Side-chain substitutions in a nanobody against a YCII-related protein

The target is a YCII-related domain-containing protein from the Terrabacteria group, and the sequence used may be just one domain of it. Its site is a largely helical surface, edged by loops, that mixes nonpolar and acidic side chains.

Target sequence: MNQWLYRFTPGPRPELARGEGWTEADELVAAAHGEYLREAAEDGTVIMAGRSQDGVGPAMVVFAAADEADARAFMEGDPFVSSGLFGAELHPYRVAFWSNPAE

Starting nanobody: QVQLVESGGGLVQAGGSLRLSCTASGRTSDIILWAWFRQAPGKEREFLATVFVIGGSTYYMDSVKGRFTISRDKGKNTVYLQMDSLKPEDTAVYYCTALTDVSSSELYWGQGTQVTVSS

The predicted pose of the binder on its target:
């Protein structure tokens, strides 16, 4: 199983990446996005997902997929991407090092 | 530009089931997602469930997860809320909503349908 990364890119309202201007509809999309990634992490598809906390760094998802077509389908199925609220860029990736998460 | 009409509300006993429908008219091809909300008397409006047109992803609030199911009939511009194992605390006006444009992120709202669950 190959490893992939997608990072989020600005959508039509770039202020959202700074935590500004979120509407009720945006929060619905965010909730669905969270569940999408949570379920995928529980089944082992998502290796890690996270975002910078400084408002300028990346938000990204590292995940497993057999090939680029499957990886792209997974990225495009993310409600942040499928809704158009954000864009995303897909890259082949390799997790070289991993530590055990603290409890 | 999108009009939403809910139906299927009514009176039901606790433990029973009800199926709500919401039919859209107007510029329905622009709909990106559908959602259901409810509002009980004296309480704030509560989001319940959403379904996305592209990808078909769904999301449910914990209070209804496992009891309520949102689904679409894509051929009829209709979304459903199947409500099972109903409780008196589910009594509320239920609203259908749709999002058509993420640039504005304004939801379209139906008029609502009353659901009353008797003990």
């Amino acid at each position: 199983m190959n490893q992939w990364l997608y990072r989020f890119t600005p959508g039509p309202r770039p202020e959202l990446a700074r935590g500004e201007g979120w509407t009720e509809a945006d929060e619905l999309v965010a909730a669905a996005h969270g569940e999408y990634l949570r379920e995928a992490a529980e089944d082992g598809t998502v290796i890690m997902a996270g975002r910078s906390q400084d408002g300028v760094g990346p938000a990204m998802v590292v995940f497993a997929a057999a090939d680029e077509a499957d990886a792209r389908a997974f990225m495009e199925g993310d409600p942040f991407v499928s809704s158009g609220l954000f864009g995303a860029e897909l890259h082949p990736y390799r997790v070289a090092f991993w530590s055990n998460p603290a409890e | 530009q999108v009009q939403l009409v809910e139906s299927g509300g009514g009176l039901v006993q606790a433990g029973g089931s009800l199926r709500l429908s919401c039919t859209a008219s107007g510029r329905t091809s622009d709909i990106i997602l559908w959602a259901w909300f409810r509002q009980a008397p004296g309480k704030e409006r509560e989001f319940l469930a959403t379904v996305f047109v592209i990808g078909g992803s769904t999301y449910y609030m914990d209070s209804v997860k496992g009891r309520f199911t949102i689904s679409r009939d894509k051929g009829k511009n209709t979304v459903y809320l199947q409500m099972d194992s109903l409780k008196p605390e589910d009594t509320a006006v239920y609203y259908c909503t749709a999002l058509t444009d993420v640039s504005s992120s304004e939801l379209y709202w139906g008029q609502g349908t009353q659901v009353t669950v008797s003990s």

All structures and outcomes here are computed, and none has been checked by experiment. Numbering runs sequentially along each chain rather than following an antibody scheme. Every substitution is made in the nanobody, and each variant is built on and compared with the incumbent, the best design up to that point.

1. The first variant changes tyrosine 59 to phenylalanine and leucine 107 to glycine. Tyr59, in CDR2, lies against the target's Ala31, Ala32 and Glu35, while Leu107, in CDR3, covers its Ala25. Predicted affinity falls sharply, and no reliable bound arrangement emerges. A hydroxyl and a whole nonpolar side chain disappear together, so neither loss can be blamed individually.

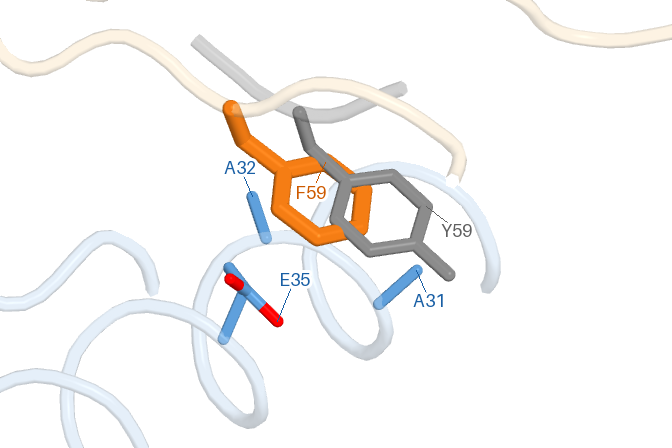
Tyrosine 59 to phenylalanine, with the old side chain in gray, the new one in orange and the target's Ala31, Ala32 and Glu35 in blue. Each close-up shows one of several predicted models, with close polar atoms joined by dashes; the description keeps to bonds found in a majority of the models.

2. Next comes valine 102 to tryptophan, in CDR3. The valine nestles among the target's Pro12, Ser83, Gly84 and Leu85 and forms a backbone hydrogen bond to Arg13. The substitution greatly hinders predicted binding, leaving the nanobody's placement uncertain. The indole is probably too large for this niche.

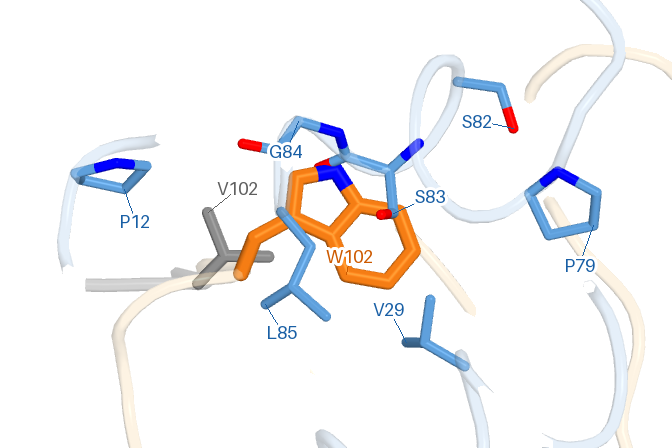
Valine 102 to tryptophan, laid onto the earlier design's pose, near target residues including Pro12, Ser83, Gly84 and Leu85.

3. Changing tyrosine 59 to glutamate replaces the ring on the target's Ala31, Ala32 and Glu35. Relative to the incumbent, the modelled interaction is much weaker, with no dependable pose. A carboxylate would suit the two alanines poorly and could repel Glu35.

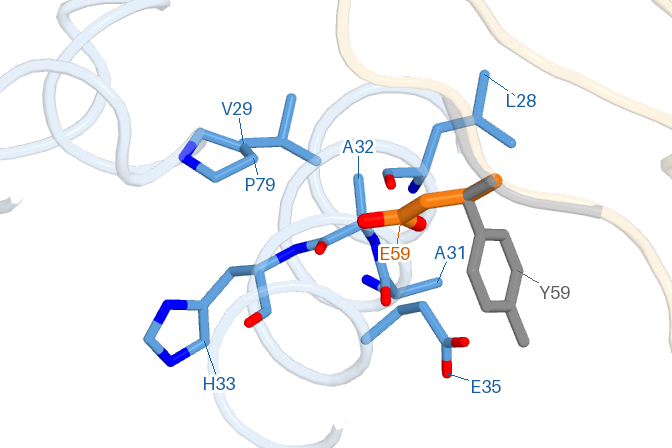
Tyrosine 59 to glutamate, superimposed on the earlier pose, with target residues including Ala31, Ala32 and Glu35.

4. This variant pairs phenylalanine 52 to leucine with leucine 107 to phenylalanine. Phe52, in CDR2, spans the target's Val29, Ala32, Pro79 and Ser83, and Leu107 rests on Ala25. Predicted affinity drops steeply, and the complex cannot be modelled with confidence. Both positions stay hydrophobic, so shape may be at fault, though at which one is unclear.

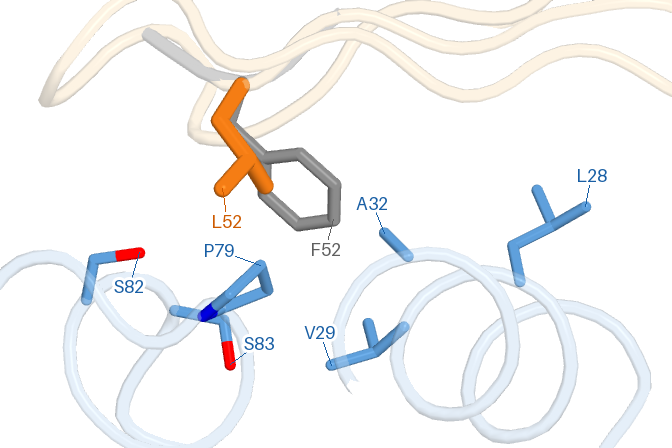
Phenylalanine 52 to leucine, set on the earlier pose, among target residues including Val29, Ala32, Pro79 and Ser83.

5. Serine 103 to glutamate alters a CDR3 residue that makes a backbone hydrogen bond to the target's Arg13. The change severely hinders computed binding, and no convincing pose remains. Although an arginine is nearby, extra negative charge may be unwelcome at a site with so many acidic residues.

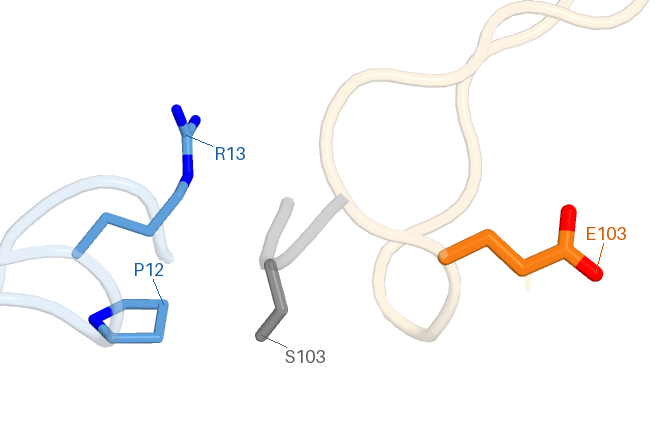
Serine 103 to glutamate, overlaid on the earlier pose, beside the target's Pro12 and Arg13.

6. In CDR1, isoleucine 32 to serine shortens a side chain that touches the target's Ser83. The predicted interaction becomes far weaker, and the nanobody has no well-defined placement. The isoleucine's nonpolar bulk may support its own loop as well as covering the target.

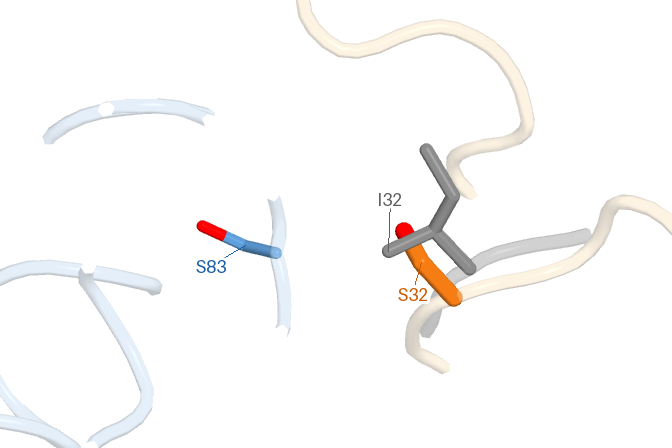
Isoleucine 32 to serine, next to the target's Ser83.

7. Serine 103 to arginine returns to the residue bonded through the backbone to the target's Arg13. Predicted affinity rises, and this variant becomes the incumbent. Arg103 keeps that bond and adds packing against the target's Pro12, while the nanobody's Ile54 gains a backbone hydrogen bond to Ser82. The arginine's aliphatic stem plausibly covers the proline better than serine can.

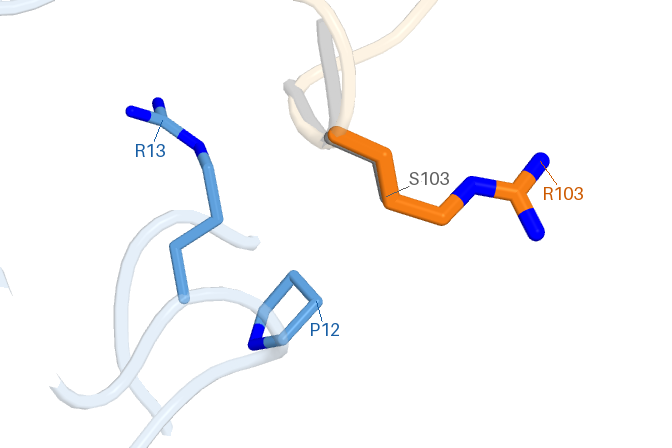
Serine 103 to arginine, with the target's Pro12 and Arg13.

8. Phenylalanine 52 to tyrosine and serine 57 to glycine arrive together in CDR2. Phe52 sits on the target's Val29, Ala32, Pro79 and Ser83, and Ser57 hydrogen-bonds to the backbone of Gly77. The pair strongly hinders predicted binding and yields no trustworthy pose. A buried hydroxyl, a lost hydrogen bond or a looser loop could each be responsible.

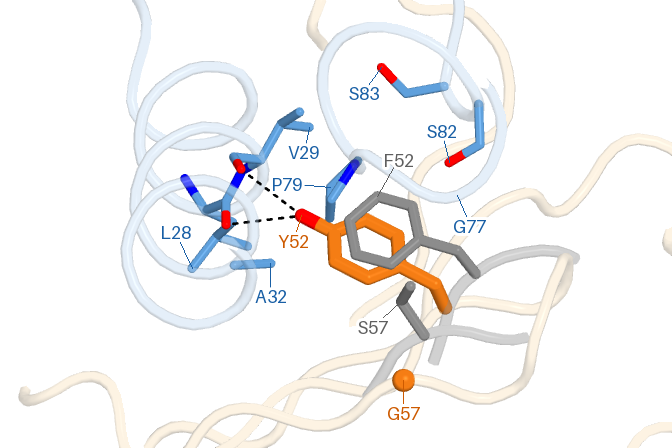
Phenylalanine 52 to tyrosine and serine 57 to glycine, with target residues including Val29, Ala32, Gly77 and Pro79.

9. Serine 104 to threonine adds a methyl group to a CDR3 residue that only grazes the target's Thr23. The modelled interaction is stronger, and the substitution is carried forward. Thr104 is just as marginal a contact, so the interface does not explain the gain. Its β-branch may help steady the loop.

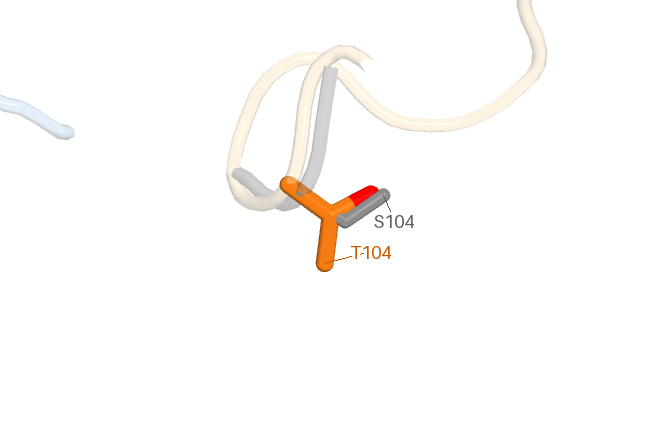
Serine 104 to threonine, with no target residue close enough to draw.

10. The same position now goes from threonine 104 to leucine, replacing the residue that brushes the target's Thr23. Predicted affinity falls a long way. Leu104 makes no lasting contact with the target, suggesting that this spot needs a small, polar residue for the sake of the loop itself.

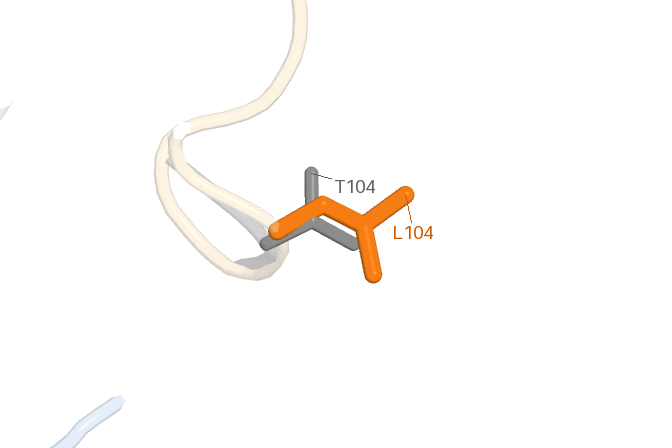
Threonine 104 to leucine, with no target residue within drawing range.

11. Aspartate 101 to serine removes a charge from a CDR3 residue that has no consistent contact with the target. This greatly hinders predicted binding. Ser101 also stays clear of the target, so contacts offer no explanation, although the aspartate might help hold the loop's shape.

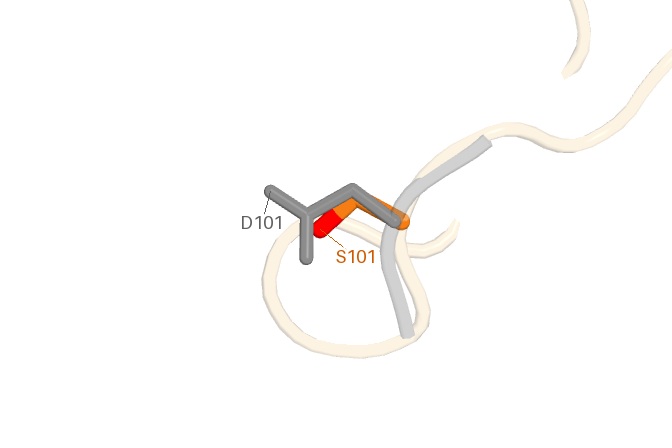
Aspartate 101 to serine, with no target residue near enough to show.

12. This variant combines serine 57 to phenylalanine with serine 105 to threonine. Ser57 bonds to the backbone of the target's Gly77, while Ser105, in CDR3, hydrogen-bonds to Arg13 and Asp26 and meets Thr23 through packing and a backbone bond. The predicted interaction is stronger, and both substitutions enter the incumbent. Phe57 trades its predecessor's bond for packing on the target's Ala32, Glu35, Tyr36 and Pro79. Thr105 packs against and hydrogen-bonds to Thr23 but gives up the other partners. Broader nonpolar coverage may outweigh the lost bonds, though neither substitution is tested alone.

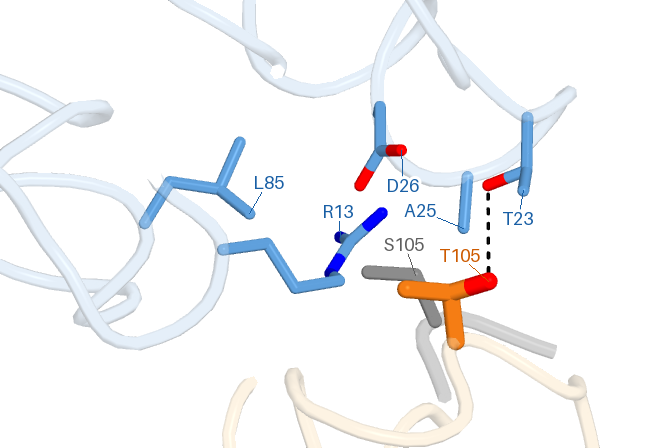
Serine 105 to threonine, near the target's Arg13, Thr23, Ala25, Asp26 and Leu85.

13. Arginine 103 to glycine strips away the side chain resting on the target's Pro12. Computed affinity falls. Gly103 merely skims Arg13, and although the nanobody's Val102 picks up contact with Pro12, that apparently does not compensate. Glycine may also make the loop too flexible.

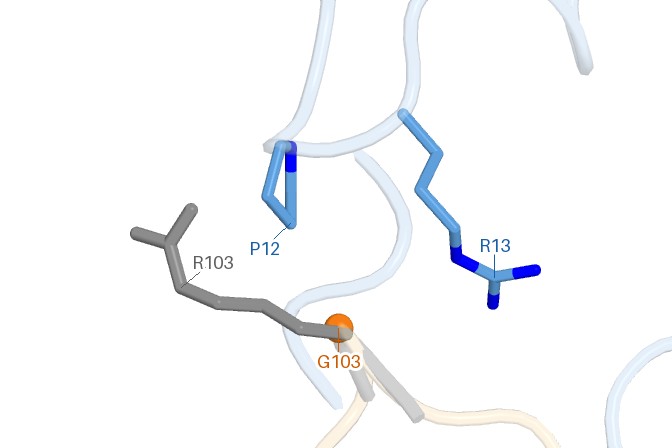
Arginine 103 to glycine, beside the target's Pro12 and Arg13.

14. Arginine 103 to valine puts a short, uncharged side chain in place of the one covering the target's Pro12. The change is roughly neutral for predicted binding, and the incumbent stays. Val103 still packs on Pro12, while neighboring Val102 loses touch with the target's Gly84. Covering the proline therefore seems to matter more than carrying a positive charge.

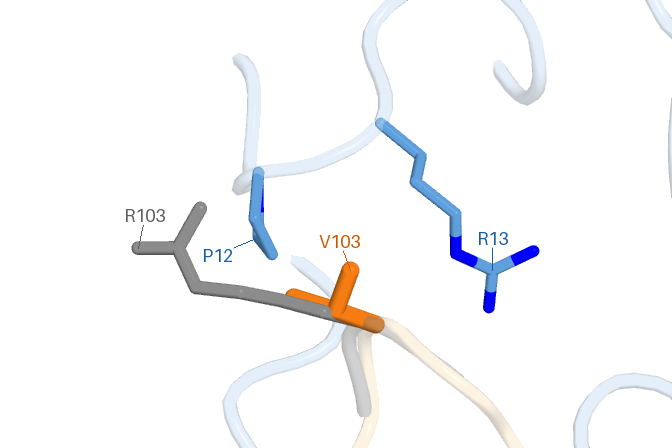
Arginine 103 to valine, alongside the target's Pro12 and Arg13.

15. Phenylalanine 52 to isoleucine removes the ring from the target's Val29, Ala32, Pro79 and Ser83. The modelled interaction is neither clearly stronger nor weaker, so Phe52 is retained. Ile52 reaches Ala32, Pro79 and Ser82. Elsewhere, the nanobody's Ile54 gains a backbone bond to Ser82, and its Thr50 leaves Leu28. These shifts may cancel, and an aromatic ring appears dispensable here.

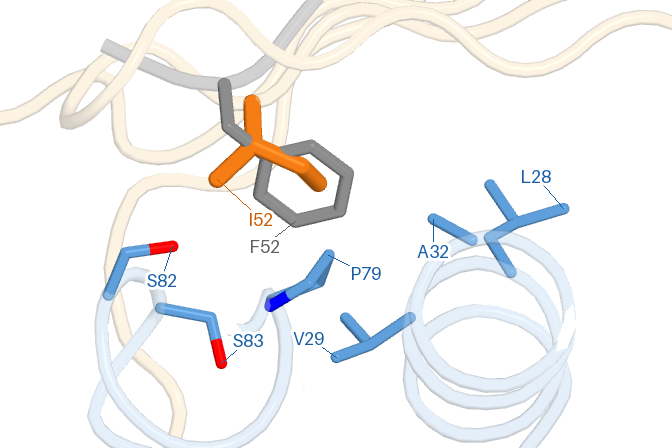
Phenylalanine 52 to isoleucine, among the target's Leu28, Val29, Ala32, Pro79, Ser82 and Ser83.

16. Tyrosine 59 to leucine offers an aliphatic replacement for the ring on the target's Ala31, Ala32 and Glu35. Predicted affinity holds about steady, and the incumbent is unchanged. Leu59 covers the same residues, and the nanobody's Ile54 gains a backbone bond to Ser82. Nonpolar coverage seems sufficient, which hints that the first variant suffered more from losing Leu107 than from losing the hydroxyl.

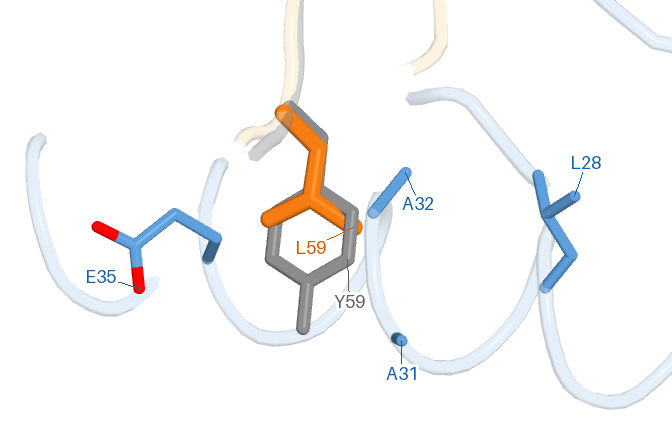
Tyrosine 59 to leucine, against the target's Leu28, Ala31, Ala32 and Glu35.

17. Isoleucine 32 to asparagine places an amide where the nonpolar side chain meets the target's Ser83. It greatly hinders predicted binding. Asn32 still touches Ser83 and even hydrogen-bonds to its backbone. Together with the serine variant, this suggests that polar groups cannot replace the isoleucine's hydrophobic bulk.

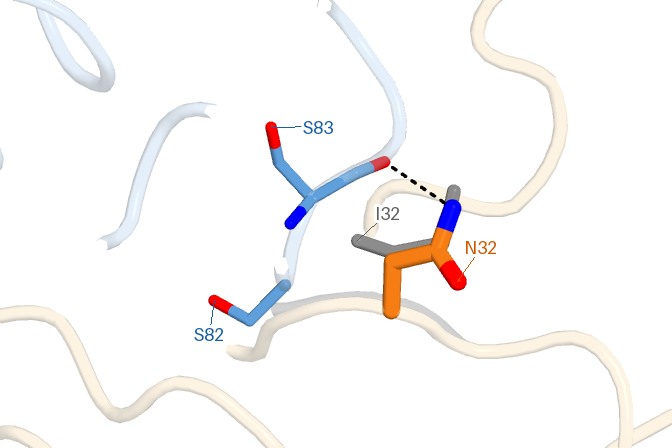
Isoleucine 32 to asparagine, near the target's Ser82 and Ser83.

18. Leucine 99 to aspartate charges a CDR3 position that packs against the target's Ala25. The predicted interaction is far weaker than the incumbent's. Asp99 hardly reaches Ala25, and the nanobody's Thr105 loses its hydrogen bond to Thr23, although Val102 gains contact with Pro12. A carboxylate probably suits neither the alanine nor the flanking Glu24 and Asp26.

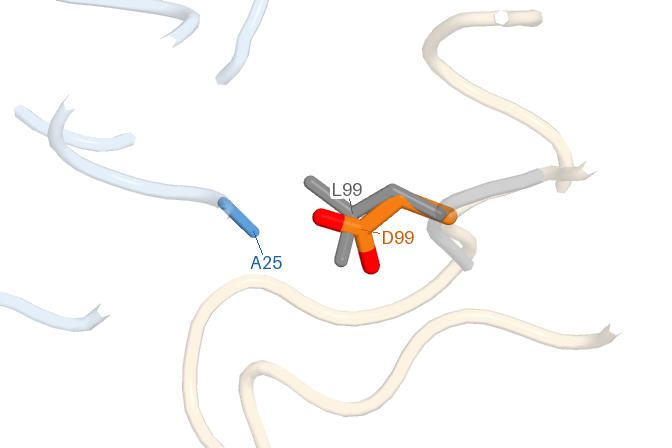
Leucine 99 to aspartate, beside the target's Ala25.

The best design overall is variant 12, which carries serine 57 to phenylalanine, serine 103 to arginine, serine 104 to threonine and serine 105 to threonine. Its interface is modelled with confidence, and it is predicted to bind far better than the starting nanobody.

Final nanobody: QVQLVESGGGLVQAGGSLRLSCTASGRTSDIILWAWFRQAPGKEREFLATVFVIGGFTYYMDSVKGRFTISRDKGKNTVYLQMDSLKPEDTAVYYCTALTDVRTTELYWGQGTQVTVSS

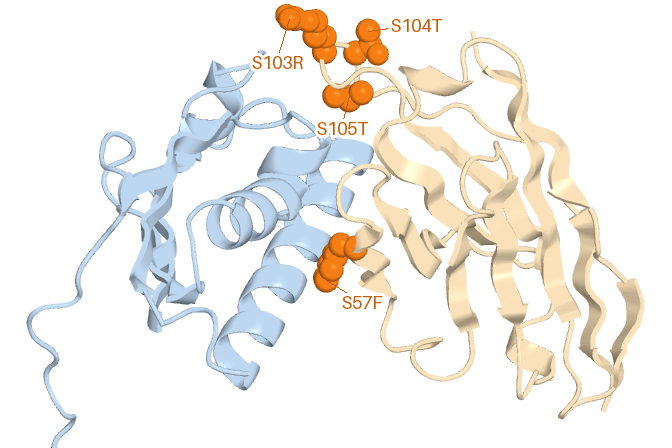
The whole final complex, with the target in pale blue, the nanobody in pale orange and the side chains that differ from the start as orange spheres.

Against this target, the predictions favor nonpolar cover for the helical surface. Nanobody positions 52, 57 and 59 surround the target's Ala32 and reach Ala31, Tyr36 and Pro79. Phenylalanine or isoleucine serves at 52 and tyrosine or leucine at 59, while Phe57 is supported only in combination with Thr105. Ile32 on the target's Ser83, and Leu99 and Leu107 on its Ala25, are best preserved. The nanobody's Phe47 and Thr50 cover Leu28, and its Arg45 and Lys65 form salt bridges with Glu24 and Glu35, though none of these positions is varied.

Along the target's loops, the predictions favor a compact valine at nanobody position 102, an arginine or valine at 103 to cover Pro12, and a small hydroxyl-bearing residue at 105 against Thr23. Asp101 and Thr104 are worth keeping despite making little or no contact. They disfavor acidic side chains at 59, 99 and 103, polar replacements at 32, extra bulk at 102 or 104, and glycine at 103.